Q: A tryptophan sits on a strand of our target, a prophage transcriptional regulator from Betaproteobacteria, amid aromatic and charged neighbours. The binder is a nanobody, numbered sequentially along its chain.

Target: MPHDEYVLVPRLAVKASAGNGKLVWQVDEKGQRQAFRKAWLERLGMKPEYAATIVADGMSMAPRIEDGDSLVVNYKEHTIASGKVYVFTFAYELFIKRLYRGTDAVRVVSDNPDKSRYPDWQIPAERLNDLTVIARVVAVSGAI

Starting binder: EVQLVESGGGLVQAGGSLRLSCVASGITDDMNFMAWYRQPPGNERDWVATIMGDSTYYADSVKGRFTVSRDNAKNTLYLQMNSLEPEDTATYYCWDMIRQIWGQGTLVTVSS

The two are predicted to dock like this:
């Protein structure tokens, strides 16, 4: 395989830590990998070596992200830029949501327009210790 | 597996009080991150109150009148509603913030 054109992108693995229930995440360097063109990842604005994949669960980010979609993420990007989609943990649970940084809170937005089922909510500033940003979602692939 | 069931709604005169309950079944964890929402007739669902661990948060329209609490031994979330006004008329829903699931709602009607 010509390595100058492609990078093998690892999977982002998330597991509960022993003893306290906190989630621990890591790039699974030894698991299955997915090949992507380096130029495509660079057009998304990231270094190809920062790319990882994760599978979406649920419909809260529909229509753009649906259950079972493969997401390409930048796992070195941990700073919240308002209006971007992130993989994060809050209170030991994993989420994929759009985040908005405010002065007193981080607003958590599900992209699904059914707001009666998927309301916006907030993480108040005094609870930001319970929030860990893992990666920014930069691309989606899945069946149509 | 996890279900939330609200109860305690009903008809009450303005100035009265009600206590709503939300019982969770099928959970193995504490109810540490829970919220109440309400949907007035013909309107969108609005946030009412949130409990996050030992902290509570309230919409401006209910501050000082409503109190959210929980009893983890009974897997139950409560909303104590005092000094009720006709504008509090709505179907009240509990929401598990972590599991992203809703109860079926309980109707509160406040008459003038």

How should I read your answers?

A: Structures and binding outcomes alike are computed predictions, not measurements. Every substitution is in the binder, and each mutant is built on and compared with the current lead, which changes only when binding is predicted to improve.

Q: Is binding impaired by Met52 to Ile, in CDR2?

A: Yes, the prediction is that it's impaired. Met52 rests against target Pro124 and Arg127, and its backbone hydrogen-bonds to that arginine. The mutant has no reliable pose; perhaps a branched side chain fits less readily than flexible methionine.

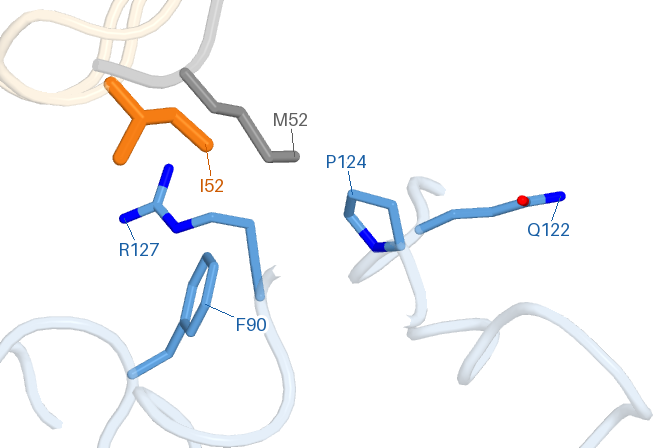
Met52 to Ile near target Pro124 and Arg127, with the old side chain gray, the new one orange and target residues blue. Dashes in these pictures mark polar contacts in a single prediction; the discussion ignores those that don't recur across predictions.

Q: What consequence does Phe33 to Val, in CDR1, have for binding?

A: Predicted binding becomes much weaker. Phe33 lies against target Phe90 and Ala91, and with valine no convincing complex forms. Valine may be too short to reach this hydrophobic patch.

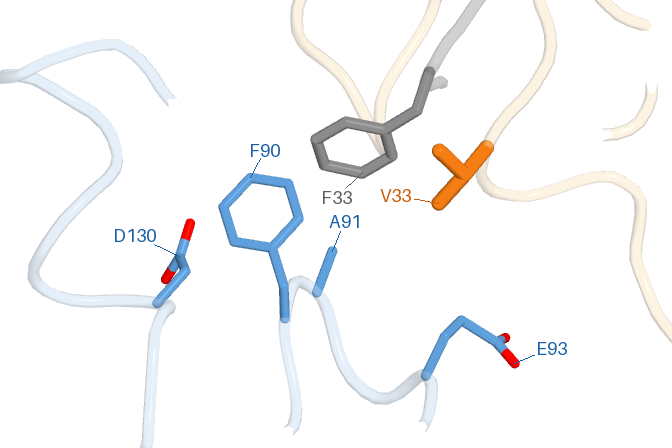
Phe33 to Val near target Phe90 and Ala91.

Q: In the model, does Phe33 to Trp, with Met52 and Gly53 both to Gln, tighten or loosen the complex?

A: It loosens the modelled complex greatly, leaving no trustworthy pose. The mutant enlarges the ring beside target Phe90, puts a polar group by target Pro124, and adds a side chain where glycine grazes target Arg127. Any of these could be responsible.

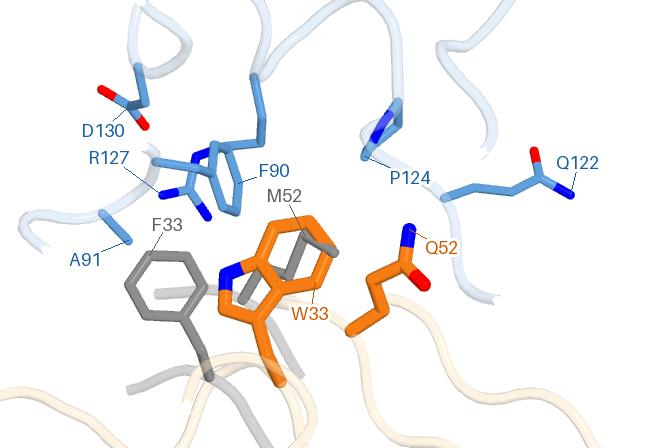
Phe33 to Trp and Met52 to Gln near target Phe90, Pro124 and Arg127.

Q: Would the Ile98 to Pro mutant, in CDR3, bind more weakly or more strongly?

A: More strongly, by prediction, so it becomes the current lead. Isoleucine touches target Glu93, whereas proline also reaches target Phe95, as binder Phe33 now does. A compact residue may let both loops settle against that ring.

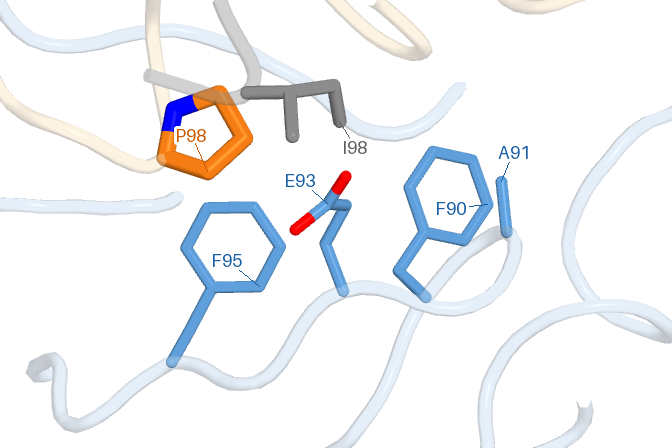
Ile98 to Pro near target Glu93 and Phe95.

Q: Does Tyr57 to Ile, in CDR2, make the binder stickier?

A: No, it's predicted to be far less sticky. The tyrosine lies against target Pro124, a common pairing of aromatic ring and proline. Isoleucine gives no dependable pose, suggesting that hydrophobicity alone is not enough.

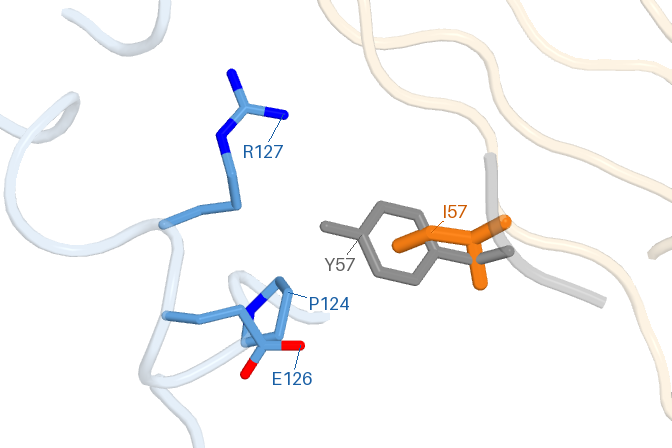
Tyr57 to Ile near target Pro124 and Glu126.

Q: Is binding impaired by Met97 to Ile, in CDR3?

A: No, predicted binding is preserved, and the current lead stays. Both side chains pack against Trp121, the target's tryptophan, whose broad ring seems to accept either shape.

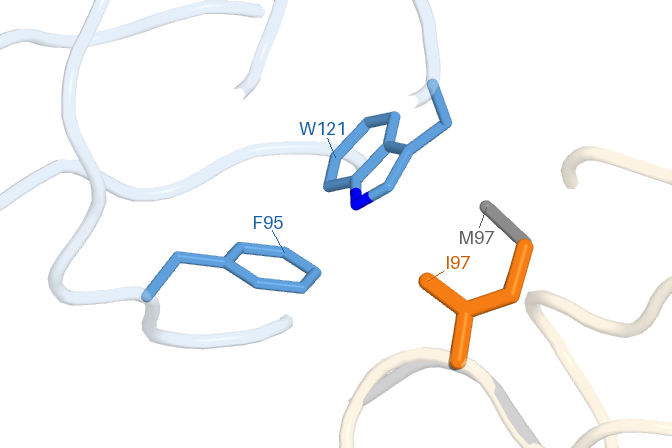
Met97 to Ile near target Phe95 and Trp121.

Q: What consequence does Gln100 to Glu, in CDR3, have?

A: Computed binding becomes stronger, and this mutant takes over as the current lead. Glutamine touches target Ser60 and Tyr118. Glutamate keeps the tyrosine contact and forms a salt bridge with target Lys97, so the likely gain is a complementary charge on a similarly shaped side chain.

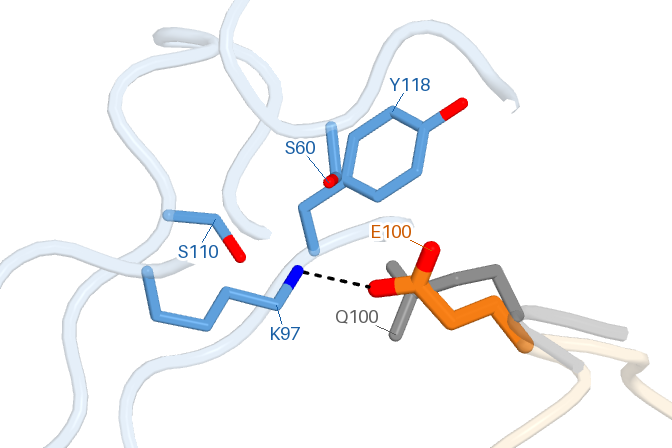
Gln100 to Glu near target Ser60, Lys97 and Tyr118.

Q: Does Met31 to Leu, in CDR1, tighten or loosen the modelled complex?

A: Neither; predicted binding is about the same, so Met31 stays. Neither residue keeps a steady hold on the target. Binder Ser55 gains a hydrogen bond to target Arg127, without evident benefit.

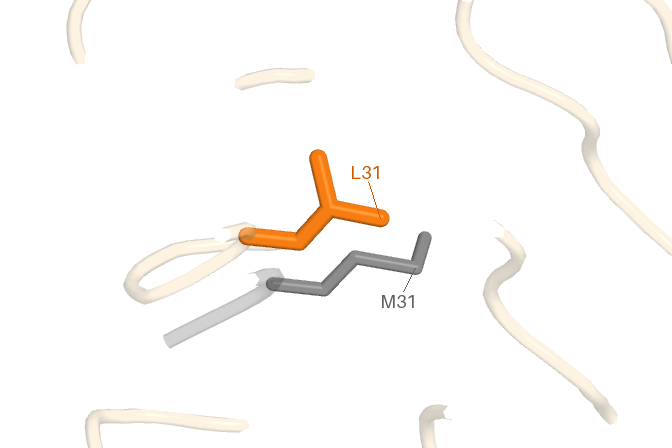
Met31 to Leu, with no target residue close enough to draw.

Q: Would a mutant combining Phe33 to Tyr, Pro98 to Ala and Glu100 to Met bind more weakly or more strongly?

A: Far more weakly, the model predicts, and its pose is uncertain. It brings a hydroxyl toward target Phe90, Ala91, Phe95 and Trp121, frees the backbone at binder position 98, and removes the charge that pairs with target Lys97. Their effects cannot be separated.

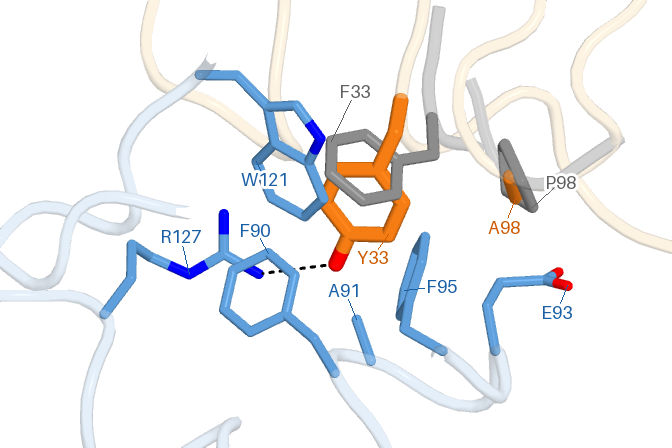
Phe33 to Tyr and Pro98 to Ala near target Phe90, Glu93, Phe95 and Trp121.

Q: Does Tyr57 to Ser make the binder stickier?

A: No, less sticky in the prediction. Serine makes no lasting contact, and binder Met52 also slips off target Pro124. A hydroxyl without the ring apparently lacks the reach.

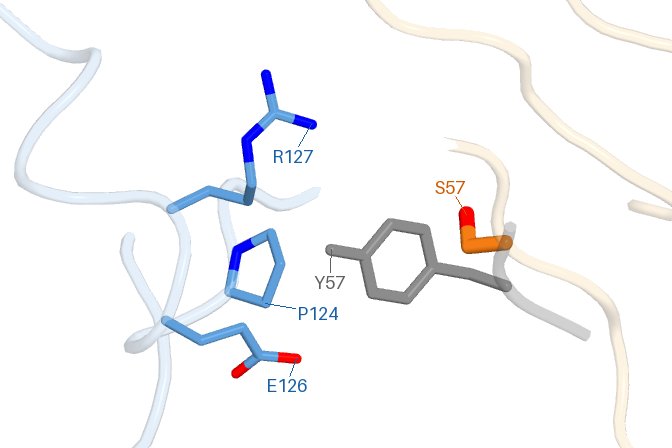
Tyr57 to Ser near target Pro124 and Glu126.

Q: Is binding impaired by Pro98 to His?

A: No, it's expected to be preserved, and proline stays. Histidine keeps the contacts with target Glu93 and Phe95 and adds a hydrogen bond to the glutamate. Among other shifts, binder Phe33 leaves target Trp121 and binder Met52 leaves target Pro124, so gains and losses may cancel.

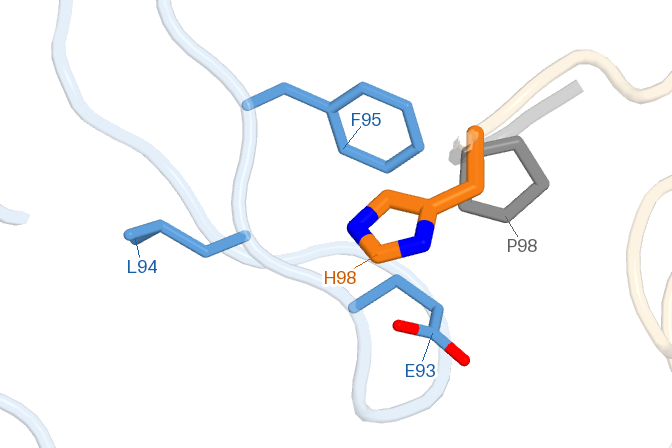
Pro98 to His near target Glu93 and Phe95.

Q: What consequence does Ser55 to Thr, in CDR2, have?

A: Essentially none for predicted binding, so serine remains. Both residues only brush target Arg127, and the extra methyl group finds no new partner.

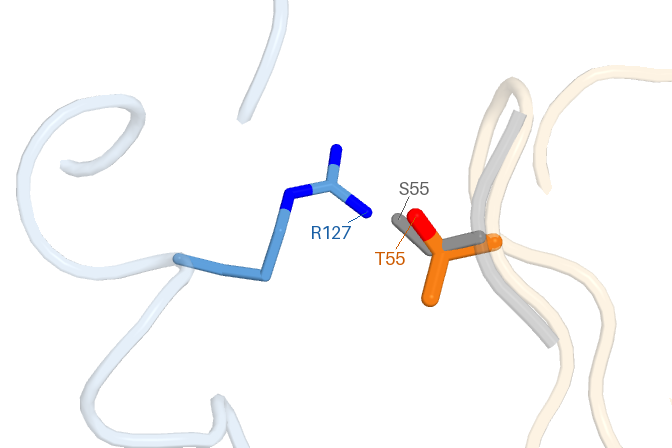
Ser55 to Thr near target Arg127.

Q: Does Tyr57 to Phe, with Pro98 and Glu100 both to Arg, tighten or loosen the modelled complex?

A: It loosens the modelled complex. The pose shifts: binder Phe57 reaches target Phe90 and Trp121 as well as Pro124, while binder Phe33 loses target Phe90, Phe95 and Trp121. Binder Arg98 hardly meets target Glu93. Binder Arg100 gives up the salt bridge and hydrogen-bonds to the backbone of target Arg117, bringing like charges together. Repulsion may contribute, but no single cause is isolated.

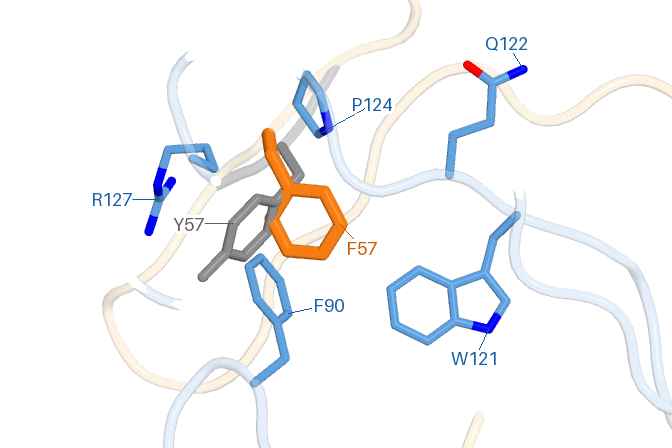
Tyr57 to Phe near target Phe90, Trp121 and Pro124, with the old binder laid onto the new pose.

Q: Would Tyr57 to Phe alone bind more weakly or more strongly?

A: More weakly, according to the model. The ring still meets target Pro124, but binder Met52 loses that proline, and binder Phe33 trades target Trp121 for Glu93. The hydroxyl may help position the binder: it can hydrogen-bond to target Glu126, though that bond appears in the starting model and not in the current lead.

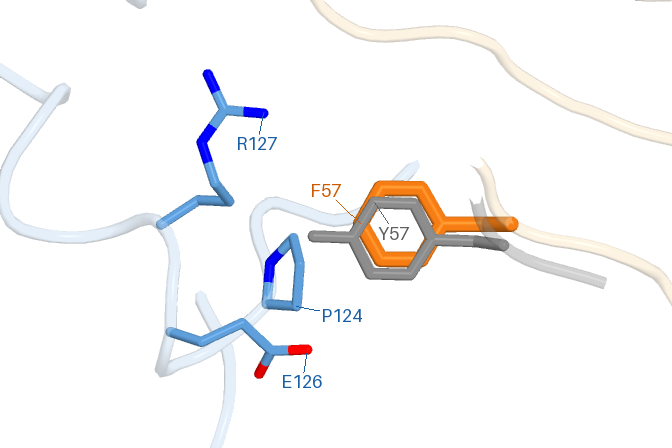
Tyr57 to Phe near target Pro124 and Glu126.

Q: Does Phe33 to Glu make the binder stickier?

A: No, it's computed to be less sticky. Glutamate keeps target Ala91 and forms a salt bridge with target Arg127, but abandons target Phe90, Phe95 and Trp121. Binder residues 52, 98 and 100 lose contacts too. The charge pair seems poor compensation for the hydrophobic packing.

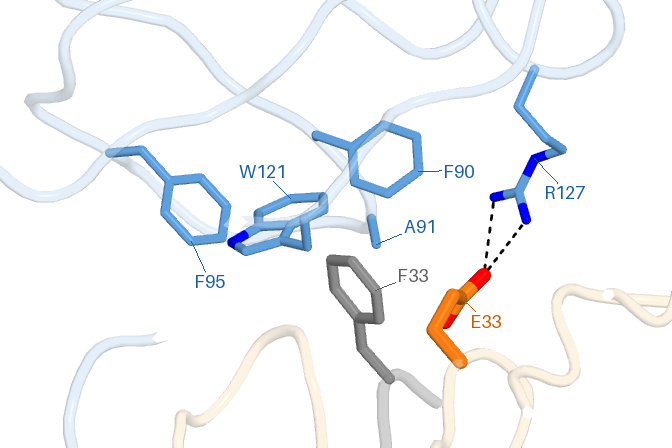
Phe33 to Glu near target Phe90, Phe95, Trp121 and Arg127.

Q: Is binding impaired by Tyr57 to Asn?

A: Yes, predicted binding is impaired. Asparagine lets go of target Pro124, binder Phe33 loses target Phe95 and Trp121, and binder Arg45 loses its hydrogen bond to the backbone of target Ser116. Like serine, it is probably too short.

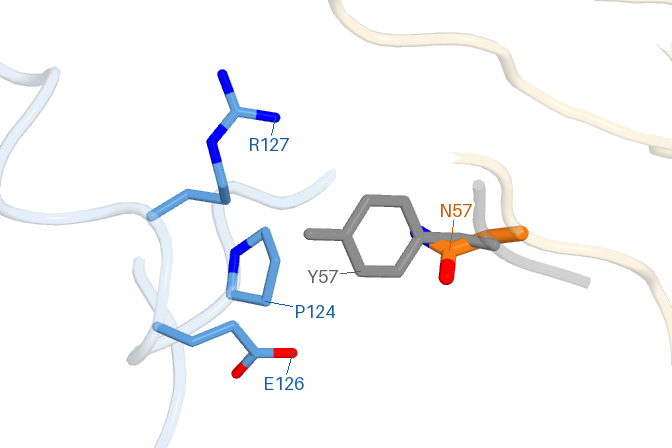
Tyr57 to Asn near target Pro124 and Glu126.

Q: What consequence does combining Phe33 to Leu, Met97 to Ile and Pro98 to Ala have?

A: Predicted binding becomes much stronger, making this the current lead. Leu33 keeps target Phe90, Phe95 and Trp121 but drops Ala91; Ile97 still meets target Trp121, and Ala98 still meets target Glu93 and Phe95. These contacts don't explain the gain, though leucine may nestle more easily among the rings. Met97 to Ile is neutral alone, and the other two are never isolated, so credit belongs to the combination.

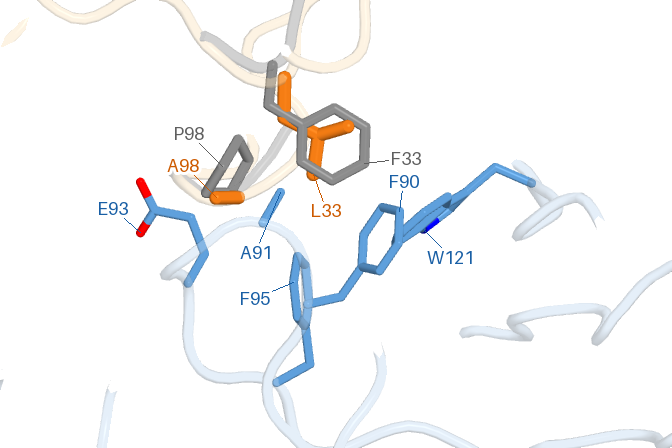
Phe33 to Leu and Pro98 to Ala near target Phe90, Glu93, Phe95 and Trp121.

Q: Which design is best overall?

A: That one, with a confidently modelled interface and far stronger predicted binding than the start. It carries Phe33 to Leu, Met97 to Ile, Ile98 to Ala and Gln100 to Glu.

Final binder: EVQLVESGGGLVQAGGSLRLSCVASGITDDMNLMAWYRQPPGNERDWVATIMGDSTYYADSVKGRFTVSRDNAKNTLYLQMNSLEPEDTATYYCWDIAREIWGQGTLVTVSS

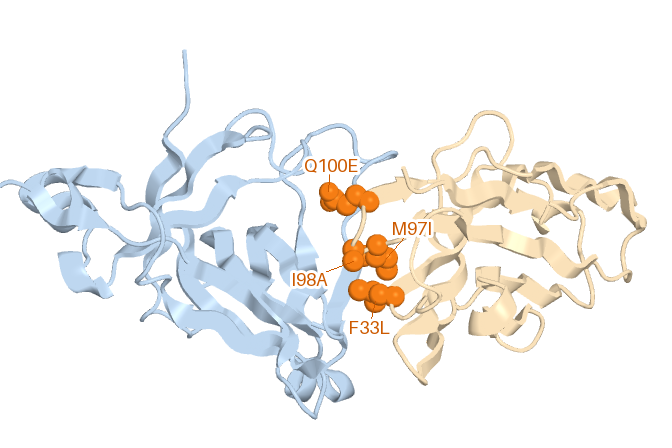
The final complex, with the target pale blue, the binder pale orange and side chains that differ from the start as orange spheres.

Q: What does this target want from a binder?

A: The predictions favor hydrophobic cover for target Phe90, Phe95 and Trp121: binder Leu33, flanked by Met52, with Ile or Met at 97 and a compact Ala or Pro at 98, where His is also tolerated. At the edges, they favor binder Tyr57, which in the final model meets target Pro124 and Glu126, and binder Glu100 opposite target Lys97. Binder Tyr37, Trp95 and Trp102 pack around target Pro119, though no mutant tests them.

The predictions disfavor Val or Glu at binder position 33, Ile at 52, and every replacement tried for Tyr57. Trp or Tyr at 33 and Arg at 100 are suspect, but appear only in combinations. Above all, the models suggest not trading packing on the target's aromatic rings for an extra polar contact.